# Side-chain choices for a nanobody against a grass DUF4219 protein

How can a binder suit a surface where greasy, charged and hydrogen-bonding groups lie side by side? This site on a DUF4219 domain-containing protein from the grasses (Poaceae) combines helices with an N-terminal loop, and mixes nonpolar side chains with lysines, an aspartate and an asparagine. Covering the nonpolar groups is generally favorable, but polar groups that lose their water need new partners.

Target sequence: MGCIKDIPTLKGDNYAEWKRKLDLAFILGEVDWVLITPCPIEPAELIKGENESDADWQKRQRDNAPLVMSYDIEQKKWSLANKKCLAVVKNTIEPTILGSIPECDAVSEYLERIKSQFTGSSKTYAT

Starting nanobody (VHH): EVQLVESGGGVVQPGGSLRLSCVASRIDFSESVMAWYRQTPGNQRDWLATILSPSFSFYADSVKGRFTVSRDNAKNTVYLQMNSLRPEDTALYYCRDLIDDYWGQGTLVTVSS

Computed backbone of the complex, before any changes:
């Protein structure tokens, strides 16, 4: 079976090539969706109204249960995909560059922080 | 609590082959991202290969075409097949869990005539 054998290490001069191959790896690993999907939002806690009948309250609880179950499933899927993407990104970055990037929980934000470093560098002529 | 145990190291002549194994315990191995590194005296550990799934892996330039990483999720094991070994491949070889950042203790490979 084919393996992805060609993600170069991110260095000062190869951001575009690194990003292109990283994106392909995420597609082939079926984790690319996490880059455009925000972390699921936990459903608000239900609180019985002061004038809400027991029957209406029980109906709201029954209607809410599928939302909570869906959240639990989707949050776990998102968290795992996000952790996998972060591991791959960090593994493919030269250590000196890795140390300069502030930690964050979401790979999409982490990638924006990386892009900011190389967008600024690529616009500056250093001699 | 997590344990990664490498094995399969040894002495081999140039051009030879070895297969390293790393058995993991107390992790969700099927969801892990596993990697191989090596270290020579006086140097940092060098990354060699990373594997997410049986069909999704990638390699450092220095070992492409010679080394192959694979995994058996049923046995909680990741492998490194090393072919066409050179004296420069002499090192202590480690496996690593990239998500939770655990390391094994290493297995020694010596390539010498």
């Amino acid at each position: 079976m084919g393996c992805i054998k060609d993600i170069p290490t991110l260095k000062g001069d190869n951001y575009a090539e690194w990003k292109r191959k990283l994106d392909l790896a995420f597609i082939l690993g079926e984790v690319d969706w996490v880059l455009i999907t925000p972390c699921p939002i936990e459903p608000a806690e239900l609180i019985k109204g002061e004038n809400e009948s027991d029957a209406d309250w029980q109906k709201r609880q029954r209607d809410n249960a599928p939302l909570v179950m869906s959240y639990d499933i989707e949050q776990k899927k998102w968290s795992l995909a996000n952790k996998k993407c972060l591991a791959v990104v960090k593994n493919t970055i030269e250590p000196t560059i890795l140390g300069s990037i502030p930690e964050c929980d979401a790979v999409s934000e982490y990638l924006e922080r990386i892009k900011s470093q190389f967008t600024g560098s690529s616009k500056t002529y250093a001699t | 609590e997590v344990q990664l145990v490498e094995s399969g190291g040894g002495v081999v002549q140039p051009g030879g082959s070895l297969r390293l194994s790393c058995v993991a315990s107390r992790i969700d191995f099927s969801e892990s991202v596993m990697a191989w590194y090596r270290q020579t005296p006086g140097n940092q550990r060098d990354w060699l290969a990373t594997i997410l799934s049986p069909s999704f892996s990638f390699y450092a330039d220095s070992v492409k075409g010679r080394f192959t990483v694979s995994r058996d999720n049923a046995k909680n094991t990741v492998y490194l097949q090393m072919n066409s070994l050179r004296p420069e491949d002499t090192a202590l070889y480690y496996c690593r869990d990239l998500i939770d950042d655990y390391w094994g203790q290493g297995t020694l490979v010596t390539v010498s005539s």

All structures and binding effects here are computed rather than measured, so they may be mistaken. Residues are numbered sequentially along each chain, not by an antibody scheme. Each candidate makes one change to the binder and is compared with the best design so far, on which it is built.

## Ser55 to His

Ser55, in the binder's CDR2 loop, only grazes target Cys3. What does a larger imidazole side chain do here?

Result: The change is predicted to be neutral, and Ser55 stays. Histidine brushes target Gly2, while a few contacts elsewhere disappear, including the hydrogen bond from binder Tyr37 to target Asn91. Position 55 seems too peripheral to matter much.

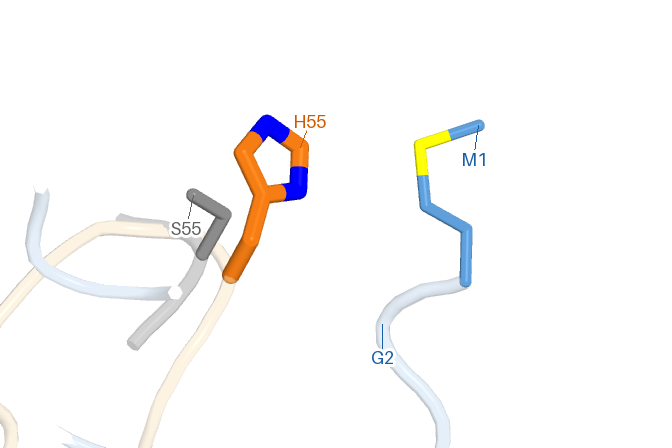
Ser55 to His, with the old side chain in gray, the new one in orange, and target Met1 and Gly2 in blue. Here and below, any dashes link polar atoms that lie close in one sampled model; the text follows the consensus of the predictions, so the two can differ.

## Ile99 to Pro

Ile99 in CDR3 rests against target Lys83. How does a rigid proline ring compare?

Result: Proline is predicted to be neutral and is not adopted. It keeps the contact with target Lys83 and adds Ala87, while the binder's other contacts shift. A compact nonpolar ring can apparently do isoleucine's job.

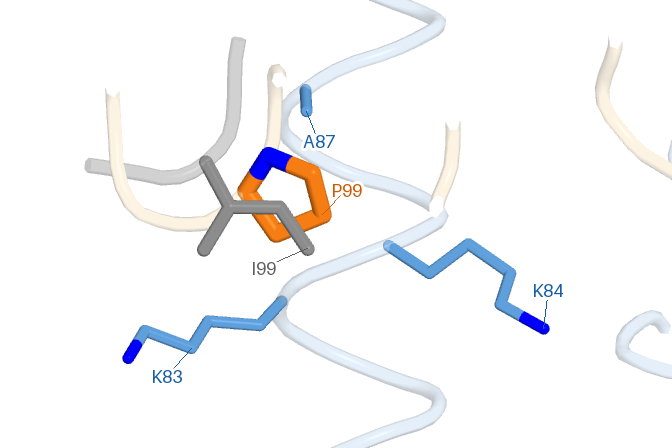
Ile99 to Pro, beside target Lys83, Lys84 and Ala87.

## Phe58 to Leu

Phe58 in CDR2 spans target Lys5 and Ile7 in the loop and Val88 and Thr92 in a helix. What follows if it stays hydrophobic but is no longer aromatic?

Result: Leucine is predicted to be strongly deleterious, so Phe58 remains. No reliable binding geometry emerges. The broad, flat ring may be needed to bridge these two parts of the target.

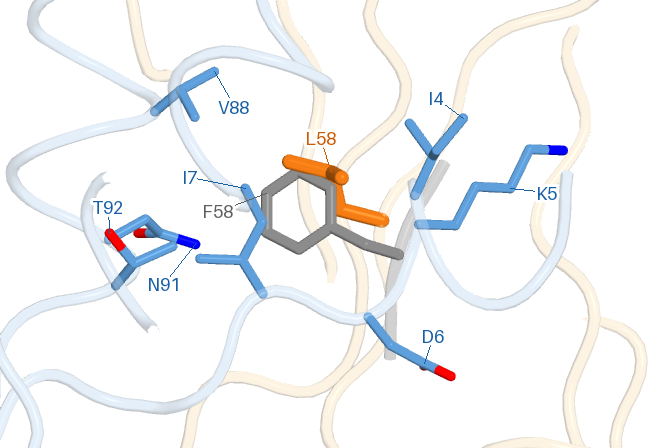
Phe58 to Leu, among target residues including Lys5, Ile7, Val88 and Thr92.

## Glu31 to Asn

Glu31 in CDR1 lies against target Leu80 and forms a salt bridge with target Lys84. How does a shorter, uncharged amide fare?

Result: This change is predicted to be beneficial, and Asn31 is carried forward. It still touches target Leu80, but the salt bridge is gone, so the contacts do not explain the gain. Possibly the ion pair does not repay the cost of stripping water from glutamate.

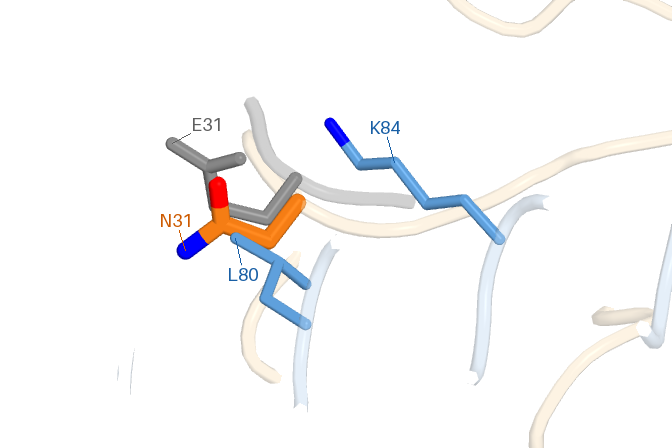
Glu31 to Asn, with target Leu80 and Lys84.

## Ser57 to Pro

The backbone of Ser57 in CDR2 hydrogen-bonds to the backbone of target Lys5. What happens with proline in its place?

Result: The effect is predicted to be strongly deleterious, and serine is retained. The hydrogen bond disappears, leaving only a glancing contact with target Lys5. Proline lacks a backbone NH and restricts the chain's shape, either of which could spoil this pairing.

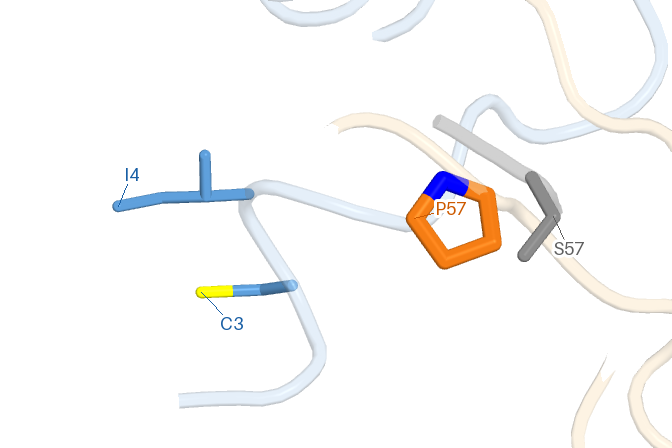
Ser57 to Pro, near target Cys3 and Ile4.

## Ser55 to Asp

In the best design so far, Ser55 lightly touches target Cys3 and Lys5. Does a negative charge near that lysine make a difference?

Result: Aspartate is predicted to be neutral, so Ser55 again stays. A hydrogen bond involving backbone forms with target Lys5, but no salt bridge appears. As with histidine, the outcome suggests a tolerant edge position.

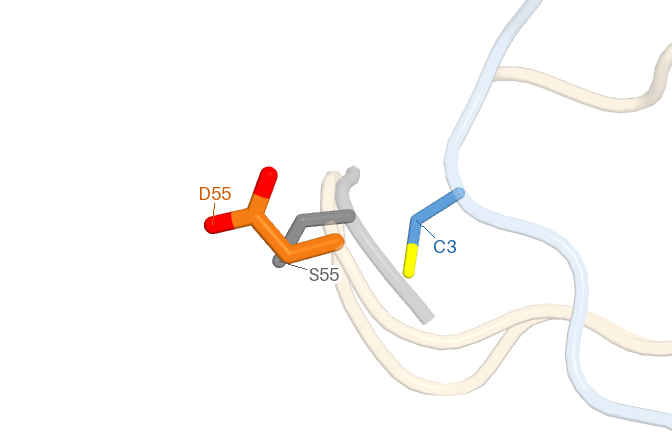
Ser55 to Asp, shown with target Cys3.

## Leu98 to Ile

Leu98 in CDR3 sits against target Asn91. What is the effect of swapping it for its isomer?

Result: The swap is predicted to be strongly deleterious and is discarded. The candidate cannot be placed on the target with confidence. Isoleucine branches closer to the backbone, which may disturb the local fit or the shape of CDR3.

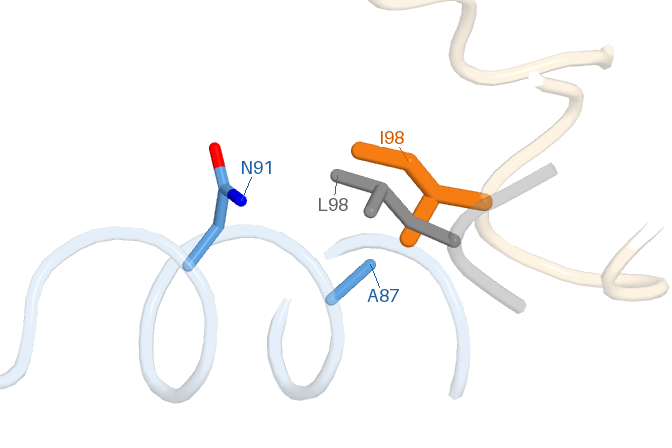
Leu98 to Ile, next to target Ala87 and Asn91.

## Leu98 to Glu

Target Asn91, the neighbor of Leu98, has an amide that can donate hydrogen bonds. How does a carboxylate fare beside it?

Result: Glutamate is also predicted to be strongly deleterious, with no dependable model of the complex, and Leu98 stays. Burying a charge is probably costly. Together, the two candidates suggest that both leucine's shape and its nonpolar character matter.

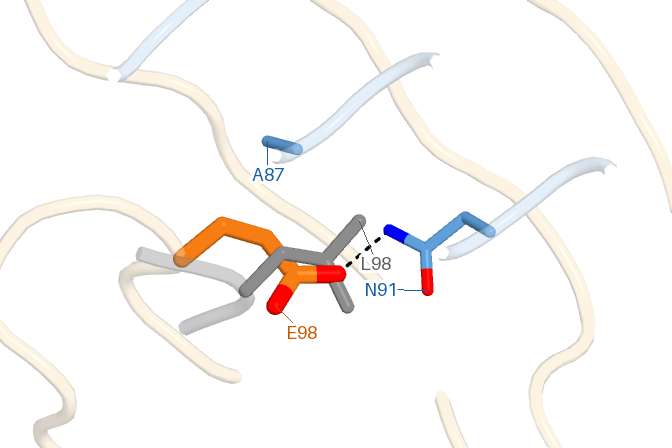
Leu98 to Glu, with target Ala87 and Asn91.

## Thr50 to Arg

Thr50 in CDR2 hydrogen-bonds to target Asn91. What does a long, positively charged donor do here?

Result: Arginine is predicted to be strongly deleterious and is not kept. The bound arrangement becomes uncertain. A space that suits threonine probably cannot take so large a charged group.

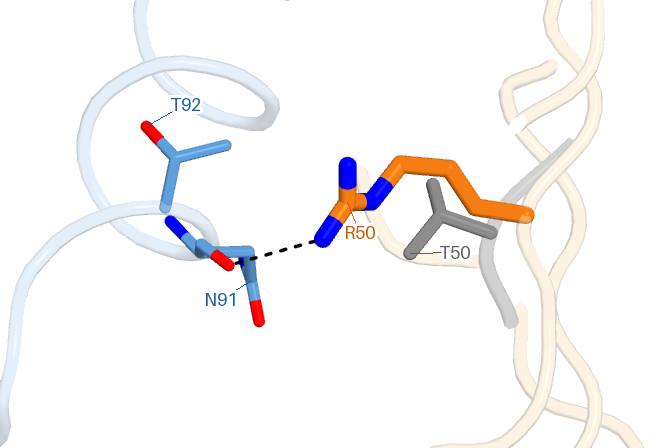
Thr50 to Arg, beside target Asn91 and Thr92.

## Ile99 to Trp

Ile99 still leans on target Lys83. What follows when a large indole ring replaces it?

Result: This change is predicted to be strongly deleterious, so Ile99 remains. There is no trustworthy complex from which to read contacts. Since proline is tolerated, the likely problem is bulk.

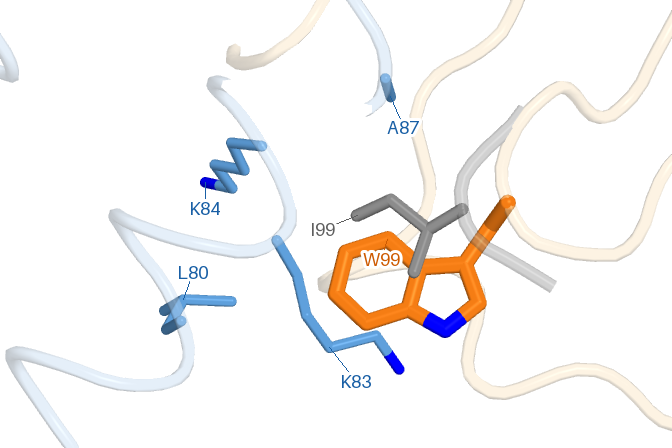
Ile99 to Trp, with target Leu80, Lys83, Lys84 and Ala87.

## Thr50 to Asn

Thr50 offers a small hydroxyl-bearing side chain where it bonds to target Asn91. How does an amide compare?

Result: Asparagine is predicted to be strongly deleterious, and threonine stays. The hydrogen bond survives, but binder Trp47 loses its packing against target Asn91, as does binder Phe58 against target Thr92. The amide seems to keep the bond at its neighbors' expense.

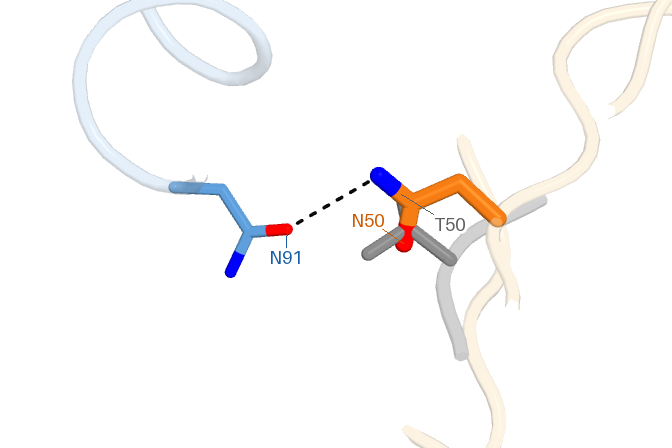
Thr50 to Asn, shown with target Asn91.

## Phe56 to Gln

Phe56 in CDR2 covers target Lys5, Ala25 and Gly29. What happens when a flexible polar chain replaces the ring?

Result: The change is predicted to be deleterious and is dropped. Glutamine reaches target Lys5, Ala25 and Leu28, but not Gly29. Alanine and glycine leave a shallow, largely nonpolar patch on the target helix, which probably suits a ring better than an amide.

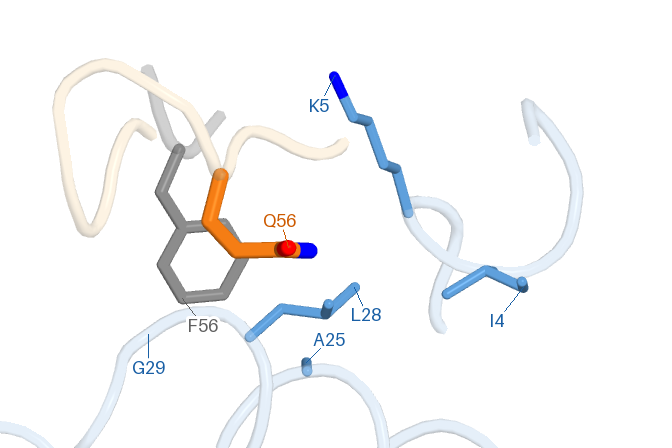
Phe56 to Gln, among target Ile4, Lys5, Ala25, Leu28 and Gly29.

## Thr50 to Ser

Thr50, bonded to target Asn91, carries a methyl beside its hydroxyl. Does removing that methyl matter?

Result: Serine is predicted to be deleterious, so Thr50 is retained. The hydrogen bond persists, and the contacts show no cause. The methyl may fill a small space or orient the hydroxyl, a close fit that would also account for arginine and asparagine.

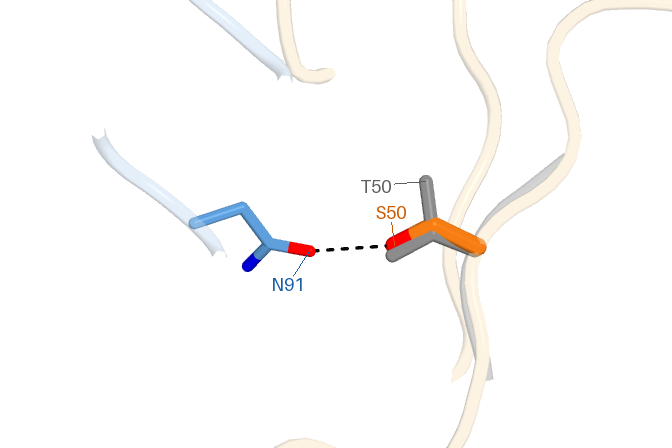
Thr50 to Ser, next to target Asn91.

## Phe58 to Tyr

Phe58 now contacts target Ile7, Val88 and Thr92. What comes of adding a hydroxyl to its ring?

Result: Tyrosine is predicted to be beneficial and joins the best design so far. It keeps those contacts, and both presses against and hydrogen-bonds to target Asn91. Nearby, binder Leu52 trades target Val88 for Lys84. The gain plausibly comes from adding a polar bond while preserving the ring that the Leu58 candidate lacks.

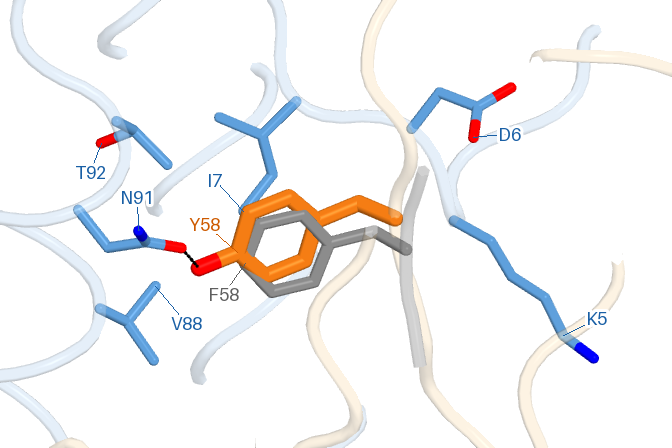
Phe58 to Tyr, with target residues including Ile7, Val88, Asn91 and Thr92.

## Asn31 to Ile

Asn31 touches target Leu80. How does a hydrophobic side chain fare against this leucine?

Result: Isoleucine is predicted to be deleterious, and Asn31 stays. The contact with target Leu80 remains, while binder Phe56 loses target Lys5. With both glutamate and isoleucine behind asparagine, this position may prefer a small, uncharged polar residue.

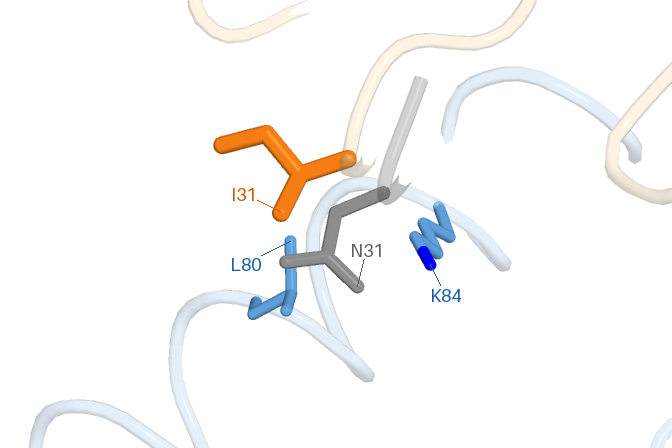
Asn31 to Ile, beside target Leu80 and Lys84.

## Phe56 to Glu

Phe56 at this stage lies against target Lys5, Ala25 and Leu28. What does a negative charge do in these mixed surroundings?

Result: The change is predicted to be strongly deleterious, so Phe56 remains. No convincing bound structure is found. As with glutamine, nonpolar coverage is probably lost, and desolvating a charge may add a further penalty.

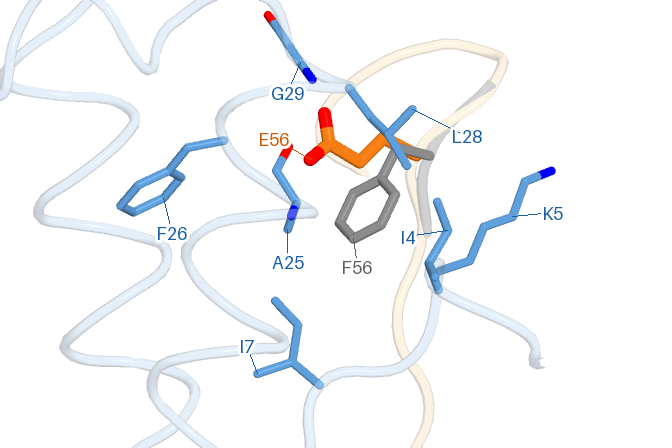
Phe56 to Glu, overlaid on the earlier design's pose, with target residues including Lys5, Ala25, Phe26 and Leu28.

## Leu52 to Val

Leu52 in CDR2 presses against target Lys84. What is the effect of a side chain one carbon smaller?

Result: Valine is predicted to be beneficial and is carried forward. It only skims target Lys84 and Val88, while binder Phe56 exchanges target Lys5 for Ile4. The benefit may be indirect, with the smaller residue letting that ring settle into more hydrophobic surroundings.

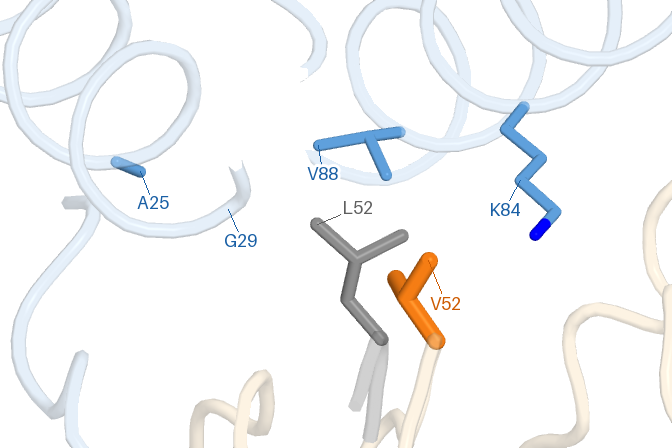
Leu52 to Val, with target Ala25, Gly29, Lys84 and Val88.

## Ser57 to Thr

Ser57 now makes only faint contact with target Ile4 and Lys5. Does an extra methyl alter anything?

Result: Threonine is predicted to be neutral, and Ser57 stays. It brushes the same target residues as well as Cys3. Set beside proline, this suggests that the backbone matters more here than the side chain.

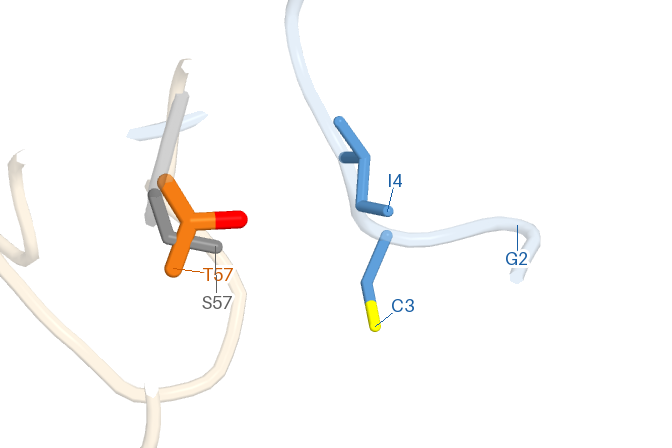
Ser57 to Thr, near target Gly2, Cys3 and Ile4.

## Glu31 to Asn, Leu52 to Val and Phe58 to Tyr together

The best design overall carries these three changes, a combination predicted to be strongly beneficial relative to the start. Its interface is modelled with confidence.

Final sequence: EVQLVESGGGVVQPGGSLRLSCVASRIDFSNSVMAWYRQTPGNQRDWLATIVSPSFSYYADSVKGRFTVSRDNAKNTVYLQMNSLRPEDTALYYCRDLIDDYWGQGTLVTVSS

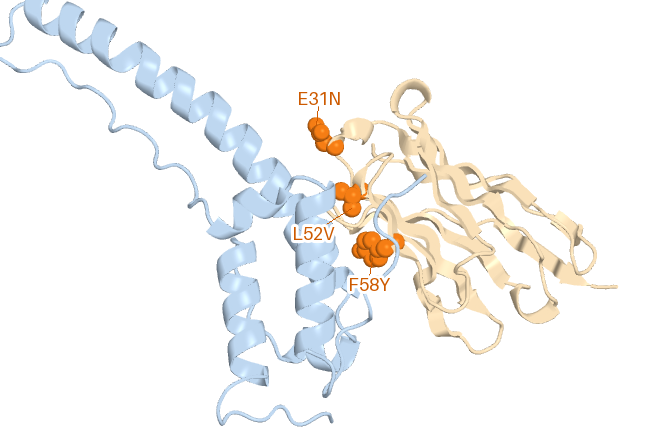
The final complex, with the target in pale blue, the binder in pale orange, and the changed side chains Asn31, Val52 and Tyr58 as orange spheres.

## What this target wants from a binder

The predictions favor a binder that closely surrounds target Asn91, with hydrogen bonds from binder Thr50 and Tyr58 and packing from binder Trp47 and Leu98. Exact shape appears to count, since even serine at 50 or isoleucine at 98 is unfavorable.

They also favor two aromatic rings in CDR2. Tyr58 bridges target Ile7, Val88 and Thr92, while binder Phe56 covers target Ile4, Ala25, Phe26, Gly29 and Val88. Around this core, the binder does best with compact nonpolar residues at 52 and 99 and a small neutral amide at 31, whereas position 55 tolerates both alternatives tried.

The predictions argue against charged replacements at binder positions 50, 56 and 98, loss of either ring, tryptophan's bulk at 99 and proline at 57. At this site they favor polar interactions that leave the surrounding packing intact.